The target is a DUF4844 domain-containing protein from Spirosoma.

Target sequence: MNKPKLTPEAQLARLTFYRNHEKFPNPDWENRELPVPDEPQREKMNKAVNDFIDFLIVLIERGDTEPEEFKENIQAYVDNWDVLHYDTDEIDFIIDVECAVMRVVGVDCSELAL

Starting nanobody, numbered sequentially along the chain: QVQLQESGGGLVQAGDSLRLSCTTSGSDFSILGSGWFRQAPGEEREFGASIASNGSTNYADSVKGRFTISRDNAKNTVYLQMNSLKAEDTAVYYCAARVRPYTPGSRFYLYWGQGTQVTVSS

All structures and changes in binding described here come from computation, not from measurement.

The first candidate, Arg98→Gln/Tyr102→Leu in CDR3, is predicted to be severely damaging. In the starting design, our initial baseline, Arg98 hydrogen-bonds to the backbone of target Val78 and lies against target Val83, while Tyr102 has no lasting contact. The shorter glutamine may fall short of those partners, but the mutant cannot be placed reliably on the target, and either mutation could be responsible.

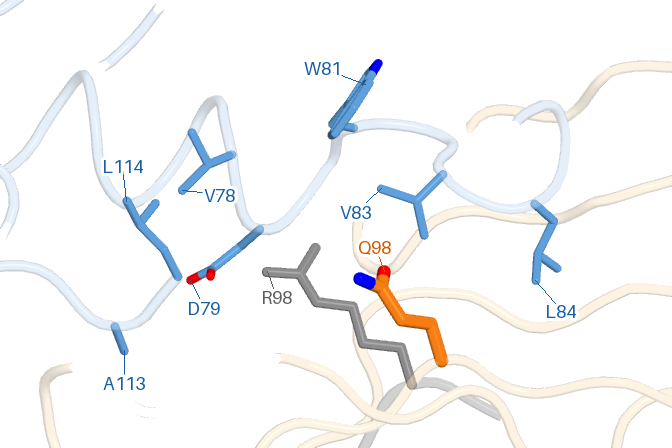
Arg98→Gln beside target Val78, Asp79 and Val83, with the old side chain gray, the new one orange and target residues blue. Throughout, dashed lines are the polar contacts of just the one model drawn; the text follows the consensus of the predictions, so the two can differ.

Gly33→Leu/Arg107→His is predicted to weaken binding sharply. Gly33 in CDR1 only grazes target Leu84, whereas Arg107 in CDR3 rests on target Ile95 and forms a salt bridge with Asp96. Histidine is shorter and mostly uncharged, so losing that bridge is a plausible cause, although no dependable model of the complex emerges.

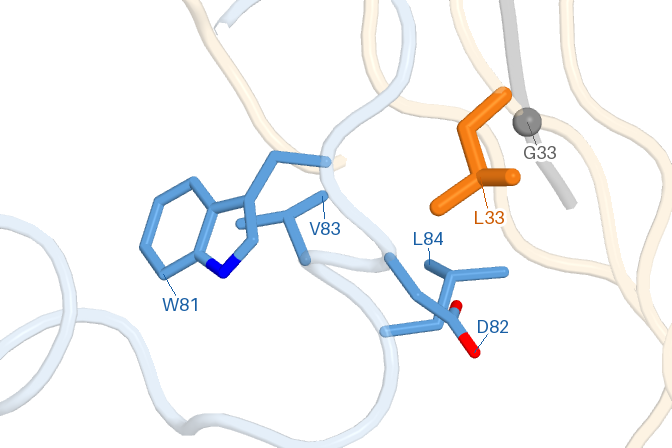
Gly33→Leu near target Trp81, Asp82, Val83 and Leu84.

Gly33→Ile/Ser53→Leu is predicted to stabilize the complex. Where glycine offers no side chain, Ile33 packs against the hydrophobic Val83 and Leu84 of a target loop. In CDR2, Ser53 hydrogen-bonds to target Asn80 and the Asp79 backbone; Leu53 instead lies against Asp79 and bonds to it backbone to backbone. The added nonpolar contact seems to outweigh the packing lost by binder Phe47, Ala52 and Asn58. Both mutations enter the baseline.

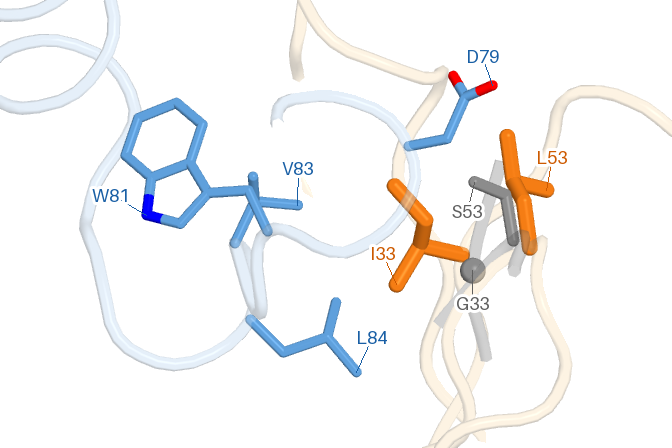
Ser53→Leu/Gly33→Ile with target Asp79, Trp81, Val83 and Leu84, the old binder laid onto the new pose.

Phe108→Lys, in CDR3, is predicted to be damaging. The phenylalanine covers Ile91 and Ile95 on a target helix, and its backbone hydrogen-bonds to target Thr88. Lysine holds no lasting contact, probably because a flexible, charged side chain is a poor match for two isoleucines. Binder Tyr109 picks up contact with Ile91, but the baseline is still preferred.

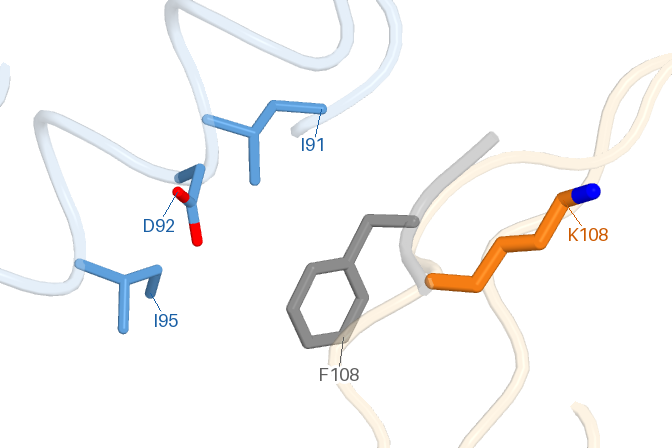
Phe108→Lys beside target Ile91, Asp92 and Ile95.

A large loss of binding is predicted for Arg100→Tyr/Tyr109→Leu, both in CDR3. Arg100 forms a salt bridge with target Asp79, and both packs against target Ala113 and hydrogen-bonds to its backbone. Tyr109 merely brushes target Thr88. Since tyrosine cannot supply the positive charge, position 100 is the likelier cause, though the mutant's placement is too uncertain to tell.

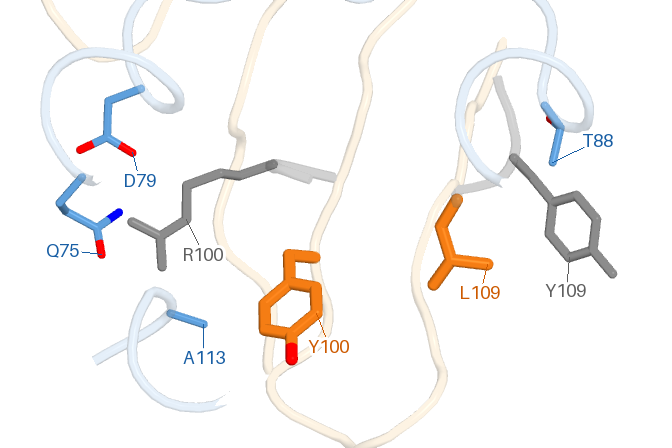
Arg100→Tyr/Tyr109→Leu laid onto the baseline pose, with target Gln75, Asp79, Thr88 and Ala113.

Gly35→Tyr on its own is predicted to destabilize the complex greatly. This CDR1 glycine sits just within reach of target Leu84, and with tyrosine there no convincing binding arrangement is found. A glycine with little contact does not necessarily mark empty space: the ring may crowd the target loop or the nanobody's own side chains.

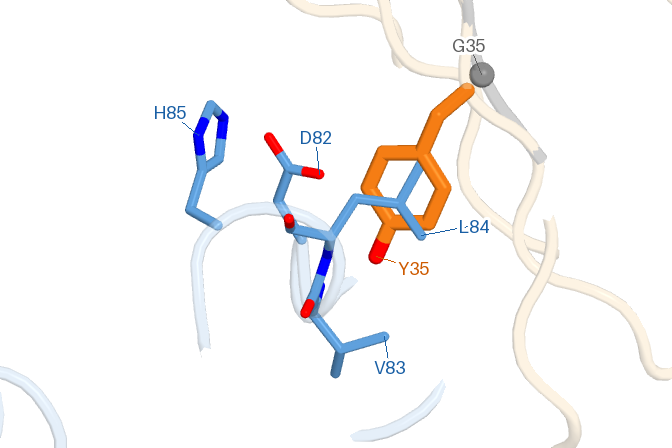
Gly35→Tyr laid onto the baseline pose, near target Asp82, Val83, Leu84 and His85.

Leu53→Ser/Tyr102→Ser is predicted to be highly damaging, and the mutant has no reliable position on the target. Restoring serine at 53 removes the leucine that lies against target Asp79. In this baseline's model, binder Tyr102 nestles among target Val78, Ile95, Cys99, Met102, Cys109 and Leu112 and hydrogen-bonds to Glu98. Serine is too small to fill that space, so both mutations may cost packing.

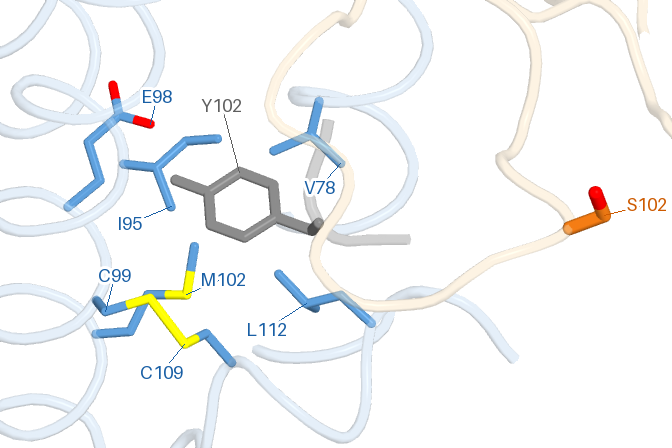
Tyr102→Ser laid onto the baseline pose, with target Val78, Ile95, Glu98, Cys99, Met102 and Leu112.

The candidate Arg98→Tyr/Phe108→Ser is predicted to strengthen binding. Tyr98 gives up the arginine's hydrogen bonds to the backbone of target Val83 and Tyr86 but keeps the packing on Val83 and Ile91, nonpolar partners that suit a ring. Ser108 trades the phenylalanine's contacts with target Thr88, Ile91 and Ile95 for hydrogen bonds to the backbone of Leu114, the target's last residue. A small polar group may thus find a partner here that lysine does not. The pair is carried forward, with the credit undivided.

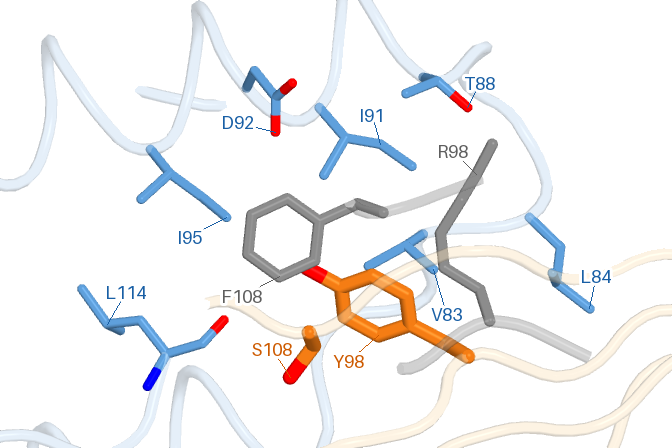
Arg98→Tyr/Phe108→Ser among target Val83, Ile91, Ile95 and Leu114.

With Arg107→Trp/Leu110→Met, binding is predicted to weaken drastically. Arg107 now lies along target Ile95 and Leu114 while its charged tip pairs with Asp96. Nearby in CDR3, Leu110 only skims target Leu84, Tyr86, Thr88 and Ile91. Tryptophan offers nonpolar surface but no charge, which may be why no credible complex is obtained. The baseline is unchanged.

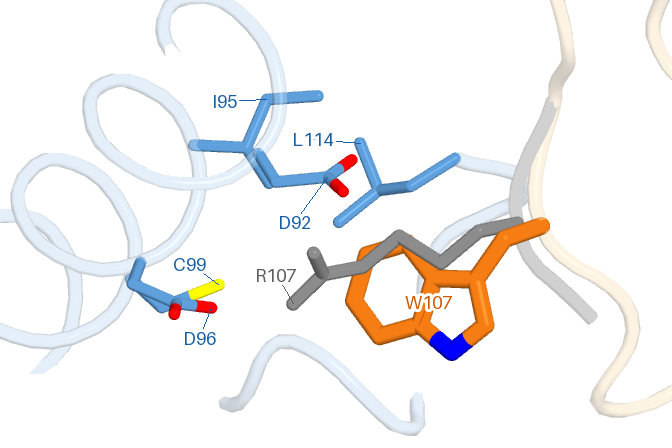
Arg107→Trp facing target Asp92, Ile95, Asp96 and Leu114.

Ser34→Phe/Arg107→Asp is predicted to be very damaging. Aspartate puts a negative charge where arginine pairs with target Asp96, close to Asp92 as well, so repulsion is likely. Phenylalanine also adds bulk at a CDR1 position that just reaches target Leu84. Without a trustworthy model of the mutant complex, these effects cannot be separated.

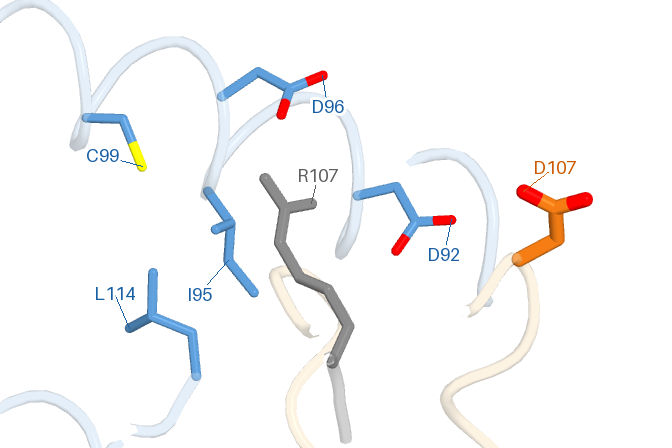
Arg107→Asp laid onto the baseline pose, with target Asp92, Ile95, Asp96 and Leu114.

Gly35→Met/Asn54→Asp is predicted to destabilize the complex severely, leaving its geometry undetermined. Asn54 in CDR2 rests against target Asn80 and hydrogen-bonds to it through the binder's backbone. Aspartate keeps the shape but brings negative charge toward an already acidic surface. Methionine, like tyrosine earlier, may be too large for position 35 beside target Leu84.

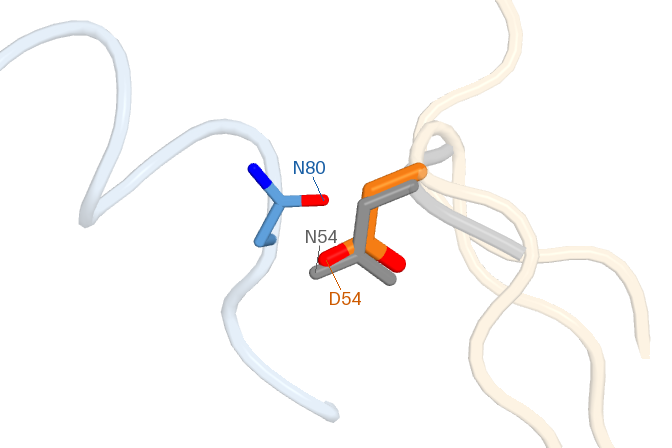
Asn54→Asp laid onto the baseline pose, next to target Asn80.

Predicted binding falls steeply for Asn54→Leu/Arg107→Tyr. Leucine puts a nonpolar group against the polar target Asn80, and tyrosine cannot keep the salt bridge to target Asp96. The mutant is not placed with any certainty. Every replacement of Arg107 so far accompanies a large predicted loss, which suggests that its charge matters, although each comes with a second mutation.

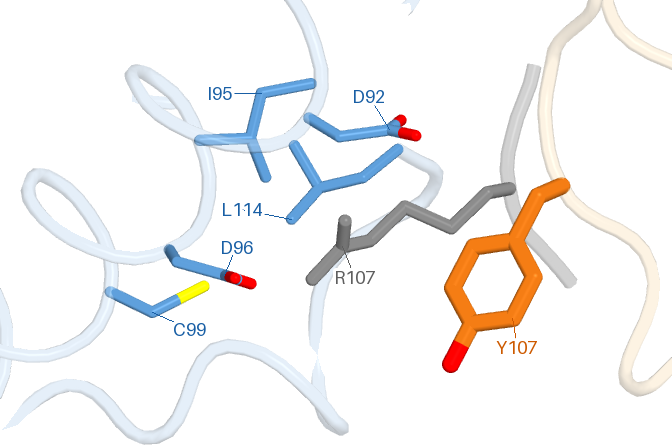
Arg107→Tyr near target Asp92, Ile95, Asp96 and Leu114.

Ser50→Arg/Asn54→Thr, both in CDR2, is predicted to weaken binding greatly. Ser50 lies at the edge of contact with target Asp82 and Leu84. An arginine could in principle pair with Asp82, but it may not fit there, and the branched threonine may disturb how position 54 meets target Asn80. No reliable complex is available to test either idea.

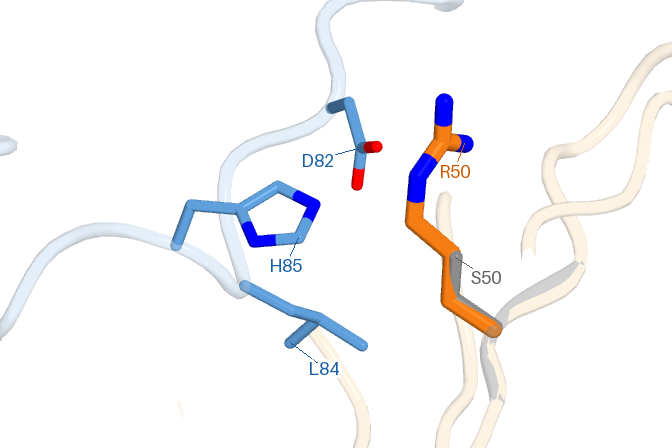
Ser50→Arg laid onto the baseline pose, beside target Asp82, Leu84 and His85.

Asn58→Tyr/Tyr98→Trp is predicted to be strongly damaging. In CDR2, Asn58 hydrogen-bonds to target Asp82, whereas Tyr58 only packs against it. Trp98 meets target Val83 and Ile91 just as tyrosine does. The larger rings may fit awkwardly, but the contacts alone do not account for so large a loss.

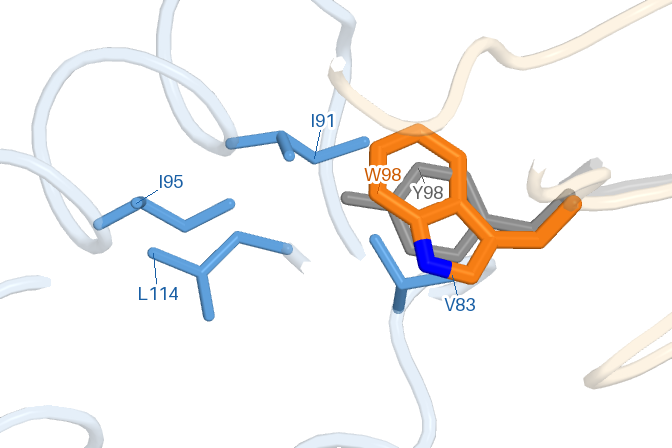
Tyr98→Trp with target Val83, Ile91, Ile95 and Leu114.

The single mutation Asn58→Thr is predicted to be advantageous. Threonine also gives up the hydrogen bond to target Asp82 and hardly reaches that residue, while binder Tyr109 gains packing against target Thr88. The bond is evidently dispensable in the model, so its loss is unlikely to explain the previous candidate. A compact side chain may let the nanobody settle more comfortably. Thr58 joins the baseline.

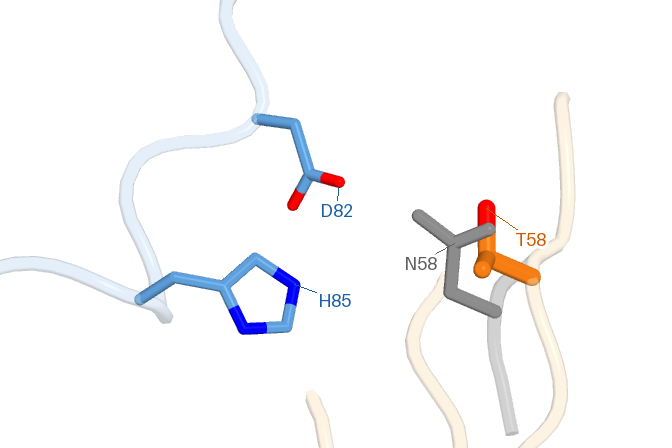
Asn58→Thr near target Asp82 and His85.

For Tyr98→Leu/Tyr109→His, the prediction is a much less stable complex. Leu98 keeps contact with target Val83 but no longer reaches Ile91, and His109 loses the tyrosine's packing on target Thr88. Both mutations withdraw contact from the same target helix, a likely reason for the loss, and neither is kept.

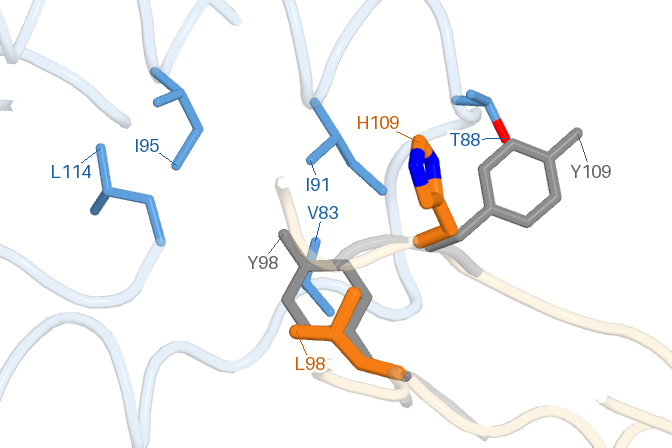
Tyr98→Leu/Tyr109→His with target Val83, Thr88, Ile91 and Ile95.

Tyr102→Ser/Ser106→Ala, in CDR3, is predicted to strengthen binding, and it becomes the baseline. Tyr102 has no lasting target contact by this stage, nor does the serine replacing it, and Ala106 loses Ser106's faint contact with target Leu114. The contacts do not explain the gain. The same Tyr102→Ser was part of a damaging pair when the ring was modelled against the target, so its effect may depend on the pose, or that loss may have come from Leu53→Ser.

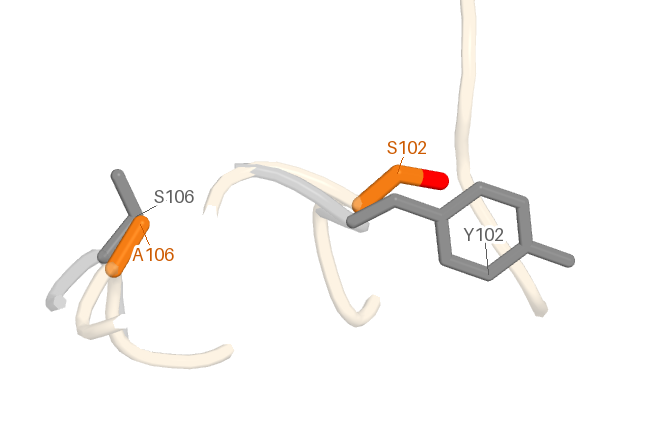
Tyr102→Ser/Ser106→Ala, with no target residue close enough to be drawn.

This baseline is the best design overall, with a confidently modelled interface and much stronger predicted binding than the start. It carries Gly33→Ile/Ser53→Leu/Asn58→Thr/Arg98→Tyr/Tyr102→Ser/Ser106→Ala/Phe108→Ser.

Final sequence: QVQLQESGGGLVQAGDSLRLSCTTSGSDFSILISGWFRQAPGEEREFGASIALNGSTTYADSVKGRFTISRDNAKNTVYLQMNSLKAEDTAVYYCAAYVRPSTPGARSYLYWGQGTQVTVSS

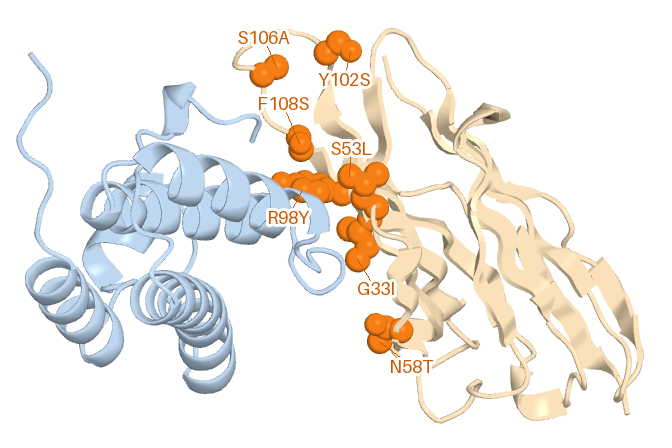
The whole final complex, with the target pale blue, the binder pale orange and side chains that differ from the start as orange spheres.

Against this target, the predictions favor nonpolar cover for the loop around Val83 and Leu84 and the helix that follows. Binder Ile33 and framework Phe37 meet Leu84, and framework Phe47 meets His85. Tyr98 spans target Val83 and Ile91, supported by Leu110 on Ile91 and Tyr109 on Thr88. Tyrosine appears to be a good size at 98, since candidates with glutamine, leucine or tryptophan there all fare much worse, though never as single mutations.

The predictions also favor long, positive side chains for the target's acidic residues: binder Arg100 pairs with Asp79, and Arg107 with Asp92 and Asp96, while both pack against nonpolar neighbors. Small polar residues complete the interface, with binder Asn54 at target Asn80 and Ser108 at the Leu114 backbone. At binder position 58, threonine is preferred to asparagine despite the lost hydrogen bond.

The predictions argue against bulk at binder position 35 and against lysine at 108. On the weaker evidence of paired mutations, they also discourage large residues at 34 and 50, replacing Asn54, and removing the positive charge at 100 or 107.